# Substitutions in a minibinder against ribosomal protein bL17

The binder covers a largely helical surface of large ribosomal subunit protein bL17 from the Patescibacteria group, where lysines and arginines surround a patch of leucines and valines. The structures and effects described here are all computed, and none has been confirmed by experiment.

Target: MRHRKKKIVLDRKKAPRVALLKNLACQLILYEKIKTTAGKARVLRPLVEKLISRGKIGTLASRRLVASRLPIKSAVKKVFEVLGPRYKERPGGYLRIIKLNPRQGDGAKMALIEFV

Starting binder, 71 residues: HHKKKLKKLKKKYSKKEIKEVLREIAKMITIFFNGPEGYDEFEYDEEEFVEALMEMFEEDGDLDILIELLQ

Predicted structure:
């Protein structure tokens, strides 16, 4: 019973959060650095690094997978044509996070996430 | 408002209970972001990812999913 209820809540609530992260991932891929909140940067890093690792593999299957998950075709293209090749010889750790001053207004902890 | 909700949540539920829900959310985000194989192949520290998710929810004040799953 509780597992079924939790699945229903997760299905209902996850779409806006995933869409936010996918859009931030595309901006990060396209511009190679973005400013966002510290929490979002920390969540985003492992998710995007996995996409870059798929770009290093460069097979049709890996391209189809990334294309099915990212909403912007030019970001998919950059993963396979630019970023994958760039990091081919690096085993991992393609992104770094730099703390920034808190955002004025709400005091949110901010961070710069960028490709190394 | 968001800080008040967070404080009430932490008083009502144990750290273990909150982390368990965050692990379920982490699994679902990973699956929707990288596909089912993405979760199985995801080479990350689960505790660090759970902590990052908690930080993200705290910063955005988006605690509704945590509250609903804990109830």
């Amino acid at each position: 019973m509780r597992h079924r209820k939790k699945k229903i809540v997760l299905d209902r609530k996850k779409a806006p959060r995933v869409a936010l992260l996918k859009n931030l991932a595309c901006q990060l891929i396209l511009y190679e650095k973005i400013k966002t909140t510290a929490g979002k940067a920390r969540v985003l890093r492992p998710l995007v690094e996995k996409l870059i690792s798929r770009g290093k593999i460069g097979t049709l299957a890996s391209r189809r997978l990334v294309a099915s998950r990212l909403p912007i075709k030019s970001a998919v293209k950059k993963v396979f044509e630019v970023l994958g090749p760039r990091y081919k010889e690096r085993p991992g750790g393609y992104l770094r996070i730099i703390k920034l001053n808190p955002r004025q207004g709400d005091g949110a902890k901010m961070a710069l996430i960028e490709f190394v | 408002h968001h800080k008040k909700k967070l404080k009430k949540l932490k008083k009502k539920y144990s750290k273990k209970e909150i982390k368990e829900v965050l692990r379920e959310i982490a699994k679902m985000i990973t699956i929707f972001f990288n596909g089912p194989e993405g979760y199985d192949e995801f080479e990350y520290d689960e505790e660090e990812f759970v902590e990052a998710l908690m930080e993200m929810f705290e910063e955005d004040g988006d605690l509704d999913i945590l509250i609903e799953l804990l109830q």

Substitutions are made only in the binder. Each candidate is built from the best design so far and compared with it.

## Helix 2 and the flanking contacts

Candidate 1, F33M/F42Y/E68W, is expected to be a weaker binder. In helix 2, Phe33 packs against target Leu21, Lys22, Ala25, Leu47 and Leu51, whereas methionine misses Ala25 and Leu51. Loop residue 42 loses its hold on target Pro46, Leu47 and Lys50, and Trp68 in helix 5 gives up a salt bridge to target Arg12. Poorer hydrophobic packing is a likely cause.

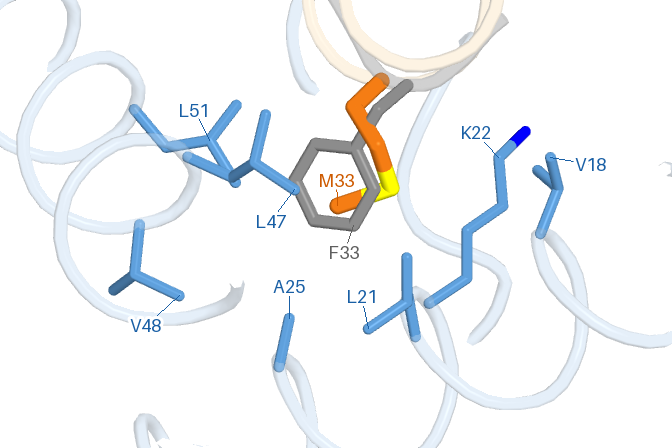
F33M near target Leu21, Ala25, Leu47 and Leu51, with the old side chain gray, the new one orange and target residues blue. The close-ups each come from a single predicted structure, whose polar contacts are dashed; the discussion ignores those that don't recur across predictions.

With G35A/E37Q/M56F/L69V, candidate 2, predicted affinity decreases sharply, and no reliable complex emerges. Positions 35 and 37 only graze the target, but Met56 in helix 4 lies against target Arg17, Gly39, Lys40 and Val43, and Leu69 in helix 5 against Lys6, Val9 and Leu10. A rigid ring may fit poorly where flexible methionine sits.

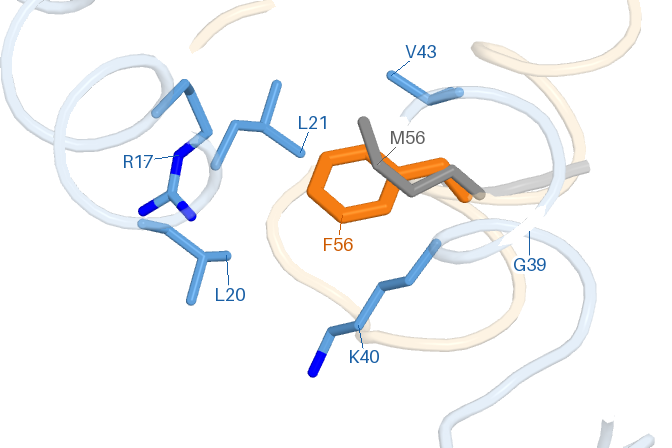
M56F beside target Arg17, Gly39, Lys40 and Val43.

Candidate 3, F33V/Q71L, is expected to be a much weaker binder, and its placement is uncertain. Terminal Gln71 contacts target Arg2 through a backbone hydrogen bond, so the likelier problem is that valine is too short to fill the site of Phe33.

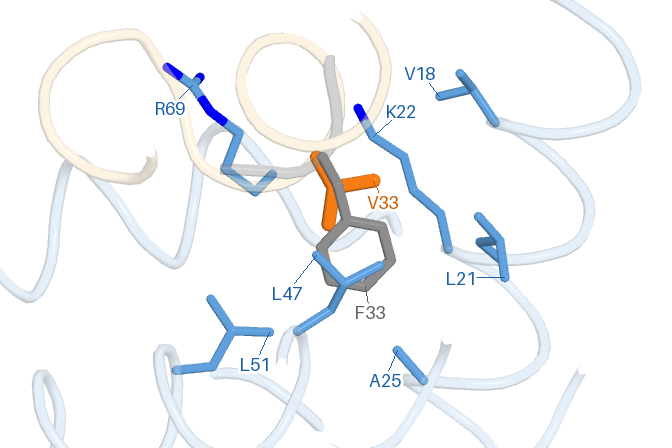
F33V among target Leu21, Lys22, Ala25, Leu47 and Leu51.

## The charged rim

For candidate 4, E41Q/D60Q/E68M, predicted affinity is essentially unchanged. The binder gives up salt bridges from Glu41 (helix 3) to target Lys50 and Arg54, from Asp60 (helix 4) to Arg17 and Lys40, and from Glu68 to Arg12. The neutral replacements keep some contact, and exposed ion pairs may add little because water competes for them.

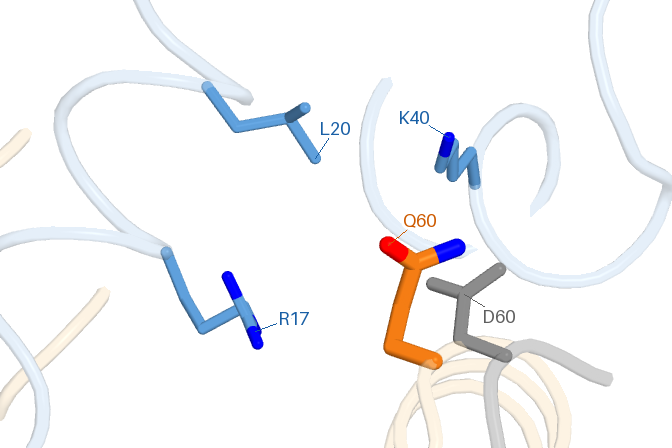
D60Q beside target Arg17 and Lys40.

Candidate 5, M28E/E41N/E51D, is expected to be a stronger binder and becomes the best design so far. In helix 2, Glu28 retains methionine's packing on target Leu10 and adds salt bridges to Lys7 and Lys14, despite the nearby Asp11. Asn41 and Asp51 (helix 4) lose their salt bridges. The new pairing plausibly outweighs these losses, though it is not tested alone.

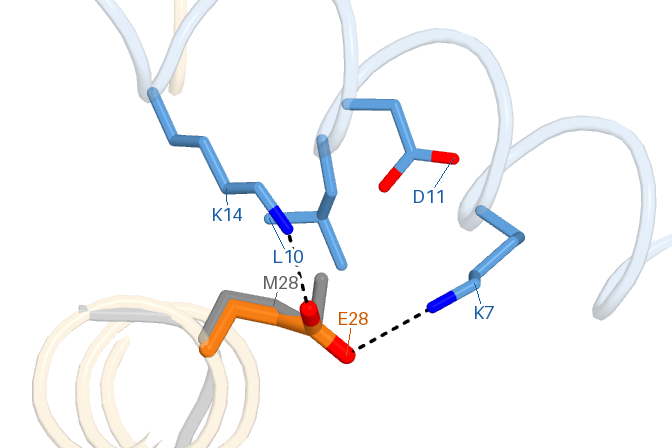
M28E among target Lys7, Leu10, Asp11 and Lys14.

## Helix 4 and its neighbors

Predicted affinity decreases with candidate 6, A52W/L69M. Ala52 in helix 4 sits against target Arg42 and Val43, while tryptophan trades Val43 for Pro46. Met69 moves from target Lys6 and Val9 to Ile8, and binder Glu28 loses its bridge to Lys7. The bulky ring may disturb a close fit.

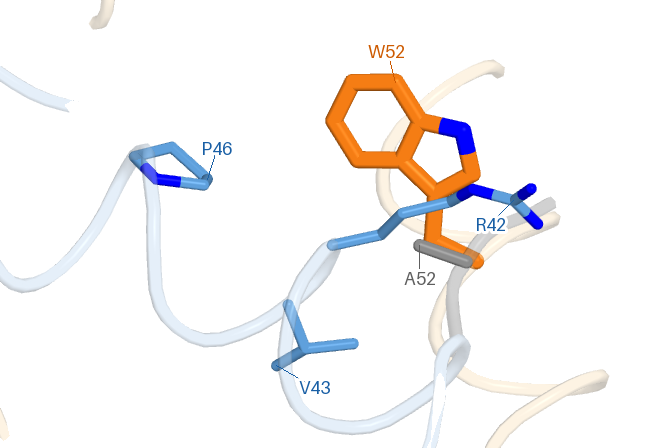
A52W near target Arg42, Val43 and Pro46.

Candidate 7, E37W/D40W/A52Y/I65W, is expected to be a far weaker binder and yields no dependable complex. Large aromatics replace two helix 3 acids with little target contact, the small Ala52, and Ile65, which rests on target Lys13 from helix 5. Crowding is possible, but its source cannot be located.

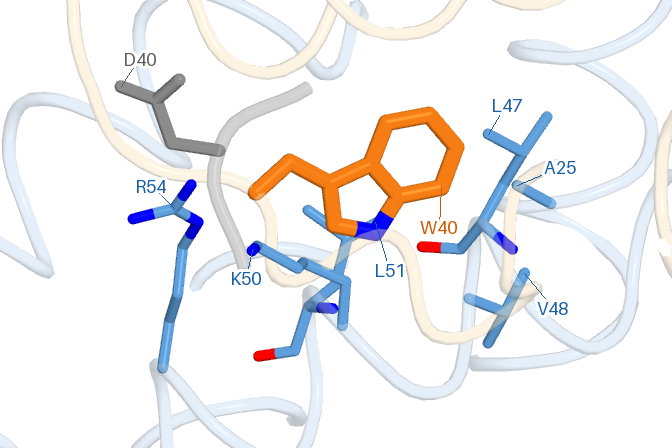
D40W laid onto the earlier design's pose, with target Leu47, Lys50, Leu51 and Arg54.

In candidate 8, E55D/E59P/E68R, predicted affinity decreases steeply, again without a trustworthy pose. In helix 4, Glu55 pairs with target Arg42, and Glu59 hydrogen-bonds to Thr37 and the backbone of Ala38 and Gly39. Proline cannot make those bonds and may distort the helix, while Arg68 replaces an acid paired with target Lys13.

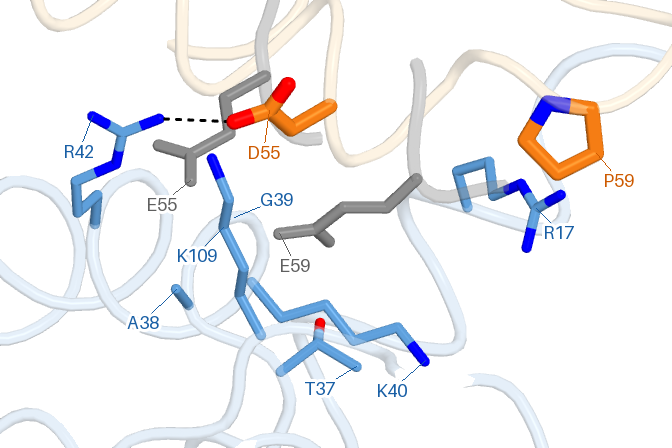
E55D/E59P beside target Thr37, Ala38, Gly39 and Arg42.

Candidate 9, E28D/F49Y/E59R/E68D, is also expected to be a much weaker binder. The shorter Asp28 keeps target Lys14 but loses Lys7. In helix 4, Tyr49 gains a hydrogen bond to the target Val43 backbone but loses phenylalanine's contact with Leu47. Arg59 leaves target Thr37 for Asp106 and Ala108, while Asp68 keeps its salt bridge. Several losses may add up.

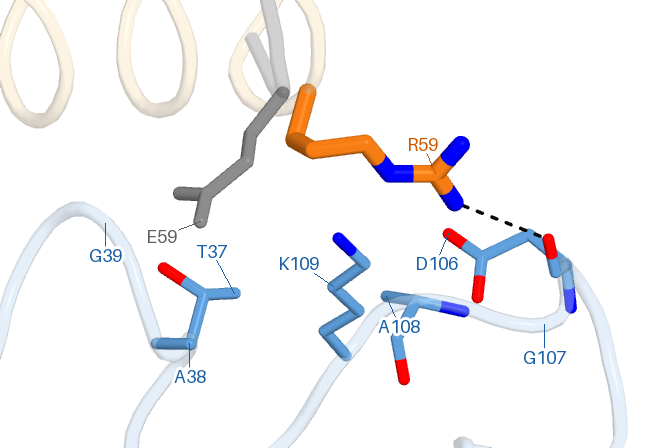
E59R with target Thr37, Gly39, Asp106 and Ala108.

## The hydrophobic patch and its borders

With F32A/N34F, candidate 10, predicted affinity increases, making this the best design so far. In helix 2, Phe34 packs on target Leu47, Lys50 and Leu51, where asparagine packed only on Lys50. Ala32 loses target Lys14 but keeps Val18 and a backbone hydrogen bond to Lys22, and binder Ile29 now reaches Leu21 and Leu47. Moving the ring probably buries more of the leucine patch.

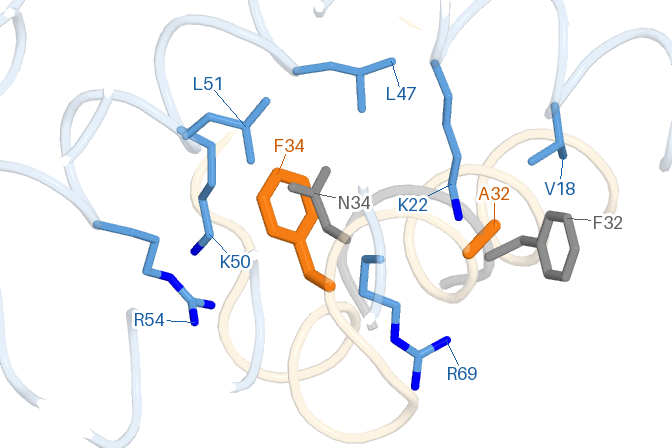
F32A/N34F with target Val18, Lys22, Leu47, Lys50 and Leu51.

Candidate 11, T30I/D62E, leaves predicted affinity about level and is not kept. Ile30 in helix 2 only brushes target Leu47, and either acid at loop position 62 pairs with target Arg17.

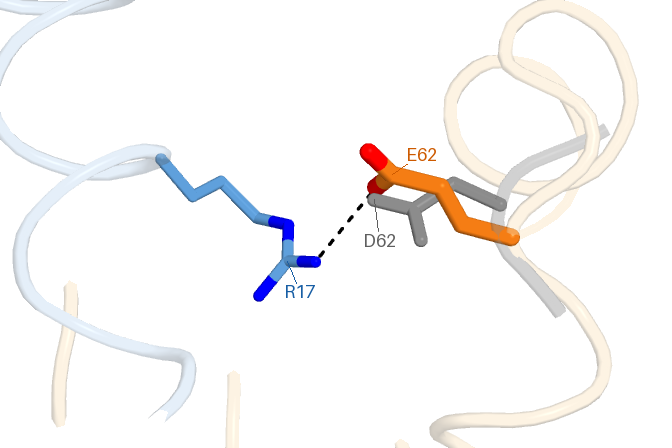
D62E beside target Arg17.

Candidate 12, E28W/F33Y/E55D/L69D, is expected to be a far weaker binder. Trp28 exchanges the bridges to target Lys7 and Lys14 for nonpolar contacts. Tyr33 hydrogen-bonds to the target backbone but loses Ala25, and Asp69 loses Val9 and Leu10. Asp55 keeps target Arg42 but not Ala38 or Gly39. Polar groups at nonpolar sites are a plausible part of the cost.

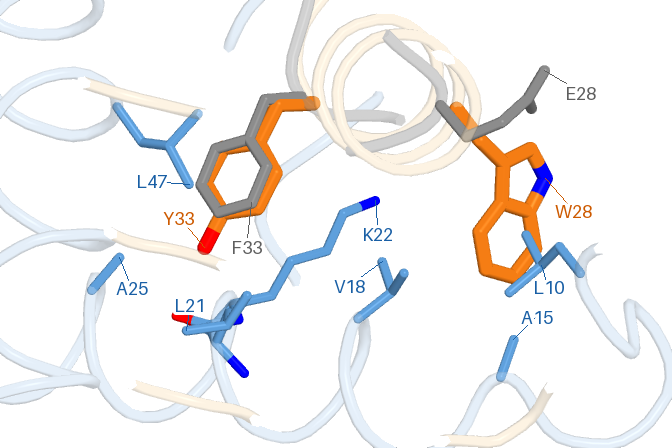
E28W/F33Y with target Leu10, Val18, Leu21, Lys22 and Ala25.

Predicted affinity decreases greatly for candidate 13, E43L/A52R/M56Q/D62Y, and the binder shifts on the target. Arg52, Tyr62 and loop residue Leu43 make no lasting contact. Gln56 leaves target Gly39, Lys40 and Val43 for Arg45 and Pro46. Arginine facing target Arg42, together with the loss of methionine's packing, may dislodge helix 4.

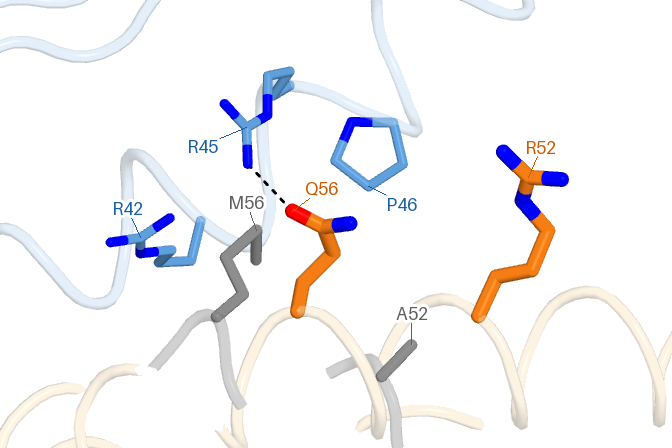
A52R/M56Q with target Arg42, Arg45 and Pro46, the old binder laid onto the new pose.

## Contacts around target Thr37, Val43 and Val18

Candidate 14, V21H/E58V/E59D, is expected to be a weaker binder. His21 in helix 2 gains a hydrogen bond to target Lys6, and position 58 in helix 4 stays out of contact. Asp59 keeps only a hydrogen bond to the target Gly39 backbone. These changes do not identify which substitution is responsible.

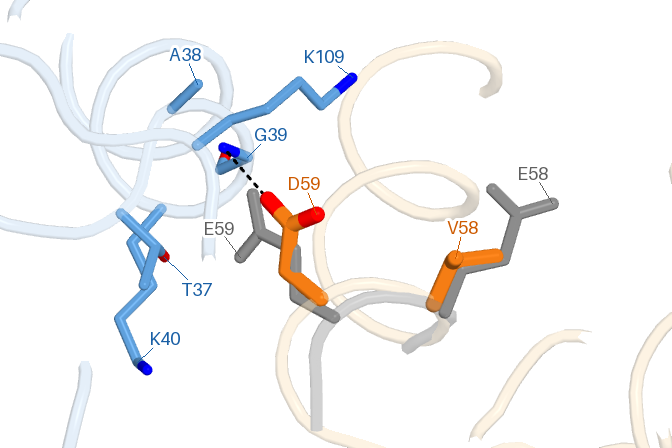
E58V/E59D near target Thr37, Ala38 and Gly39.

For A32H/G38L/A52I/L53A, candidate 15, predicted affinity decreases sharply and no convincing pose remains. Ala32 and the peripheral Gly38 in helix 3 both grow larger. Binder Ala52 and Leu53 both rest on target Val43, so enlarging one and trimming the other may spoil that fit.

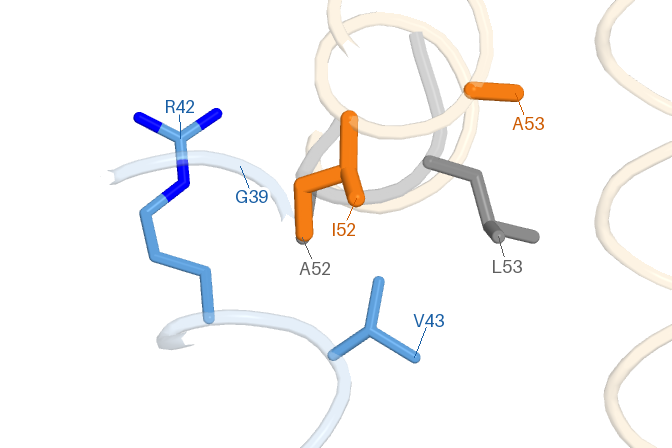
A52I/L53A beside target Gly39, Arg42 and Val43.

Candidate 16, Y13F/A32F, is expected to be a weaker binder. Loop position 13 has no steady target contact in either form. The restored Phe32 packs on target Val18 and Lys22, but binder Ile31 loses its backbone hydrogen bond to Arg69. This suggests that alanine suits position 32 better once Phe34 is present.

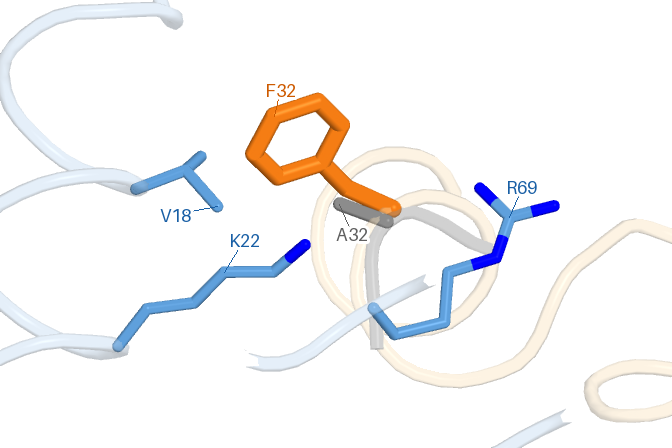
A32F with target Val18, Lys22 and Arg69.

## The interface periphery

Predicted affinity increases with candidate 17, A26G/T30I/D40K/E59D, which becomes the best design so far. Gly26 (helix 2) and Lys40 (helix 3) make no steady contact, and Ile30 only skims target Leu47. Asp59 packs on target Thr37 without glutamate's hydrogen bonds, while binder Glu68 gains a bridge to Arg12. The contacts do not explain the gain well, and E59D also appears in candidate 14, which fares worse.

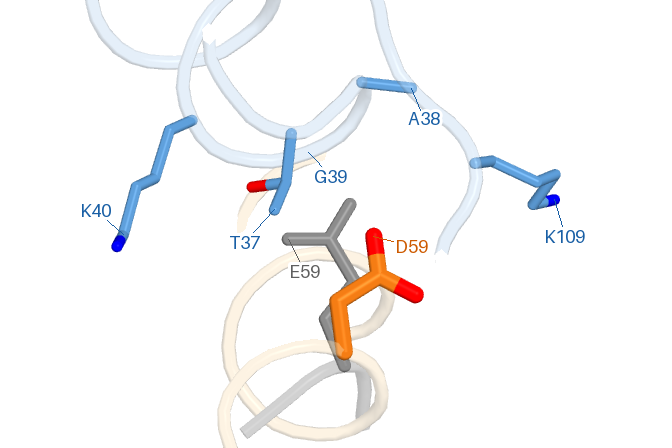
E59D near target Thr37, Ala38 and Gly39.

Candidate 18, K16E/E48A, shows no clear change in predicted affinity and is set aside. Position 16 in helix 2 is away from the interface, and Ala48 in helix 4 gives up a salt bridge to target Arg42. That pair appears dispensable.

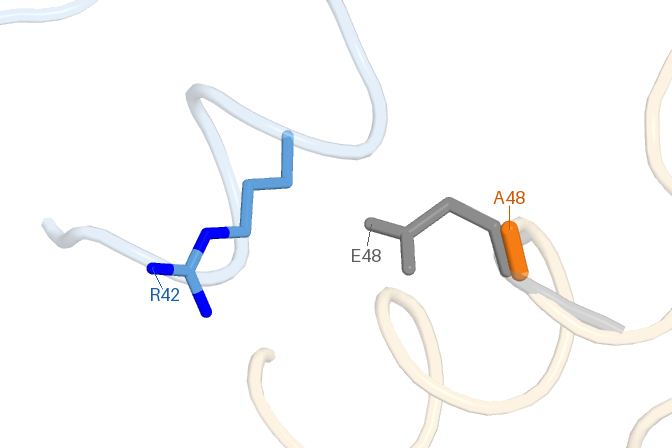
E48A beside target Arg42.

With K16E/E68K, candidate 19, predicted affinity is again similar, and the substitutions are not retained. Lys68 loses target Val9 and the bridges to Arg12 and Lys13. New packing of binder Ile25, Phe57 and Ile65 on target Pro16 may compensate.

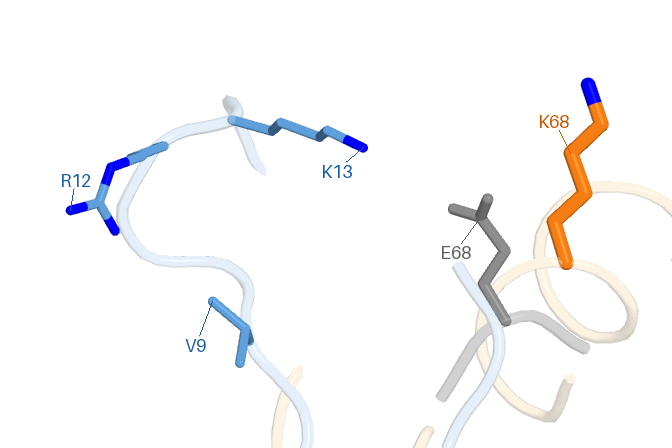
E68K near target Val9, Arg12 and Lys13.

## The complete interface

The best design overall is candidate 17, which carries A26G/M28E/T30I/F32A/N34F/D40K/E41N/E51D/E59D. It is expected to be a much stronger binder than the starting design, and its interface is modelled with confidence.

Final binder: HHKKKLKKLKKKYSKKEIKEVLREIGKEIIIAFFGPEGYKNFEYDEEEFVDALMEMFEDDGDLDILIELLQ

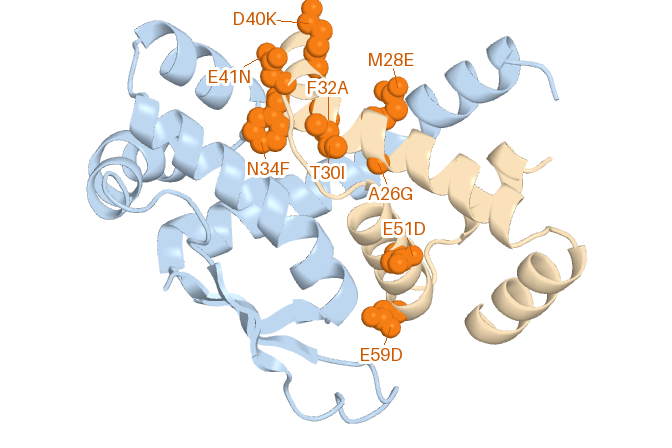
The final complex, with the target pale blue, the binder pale orange and side chains that differ from the start as orange spheres.

The predictions favor a hydrophobic center, although combined substitutions leave individual contributions uncertain. Binder Phe33, Phe34, Phe42 and Phe49 cover the patch formed by target Leu21, Pro46, Leu47 and Leu51, with a small Ala32 alongside. Around target Val43, the preferred set is a small Ala52, a nonpolar Leu53 and a flexible Met56, while Leu69 covers target Val9 and Leu10.

At the basic rim, the predictions favor glutamate at binder position 28, near target Lys14, and at 55, near Arg42, with an acid at 59 beside Thr37. The salt bridges from binder positions 41, 48, 51, 60 and 68 appear less important. The changes to avoid, judging by the candidates with lower predicted affinity, are larger residues at 52, proline or arginine at 59, replacement of Met56 or Leu69, and smaller or hydroxyl-bearing replacements for the central phenylalanines.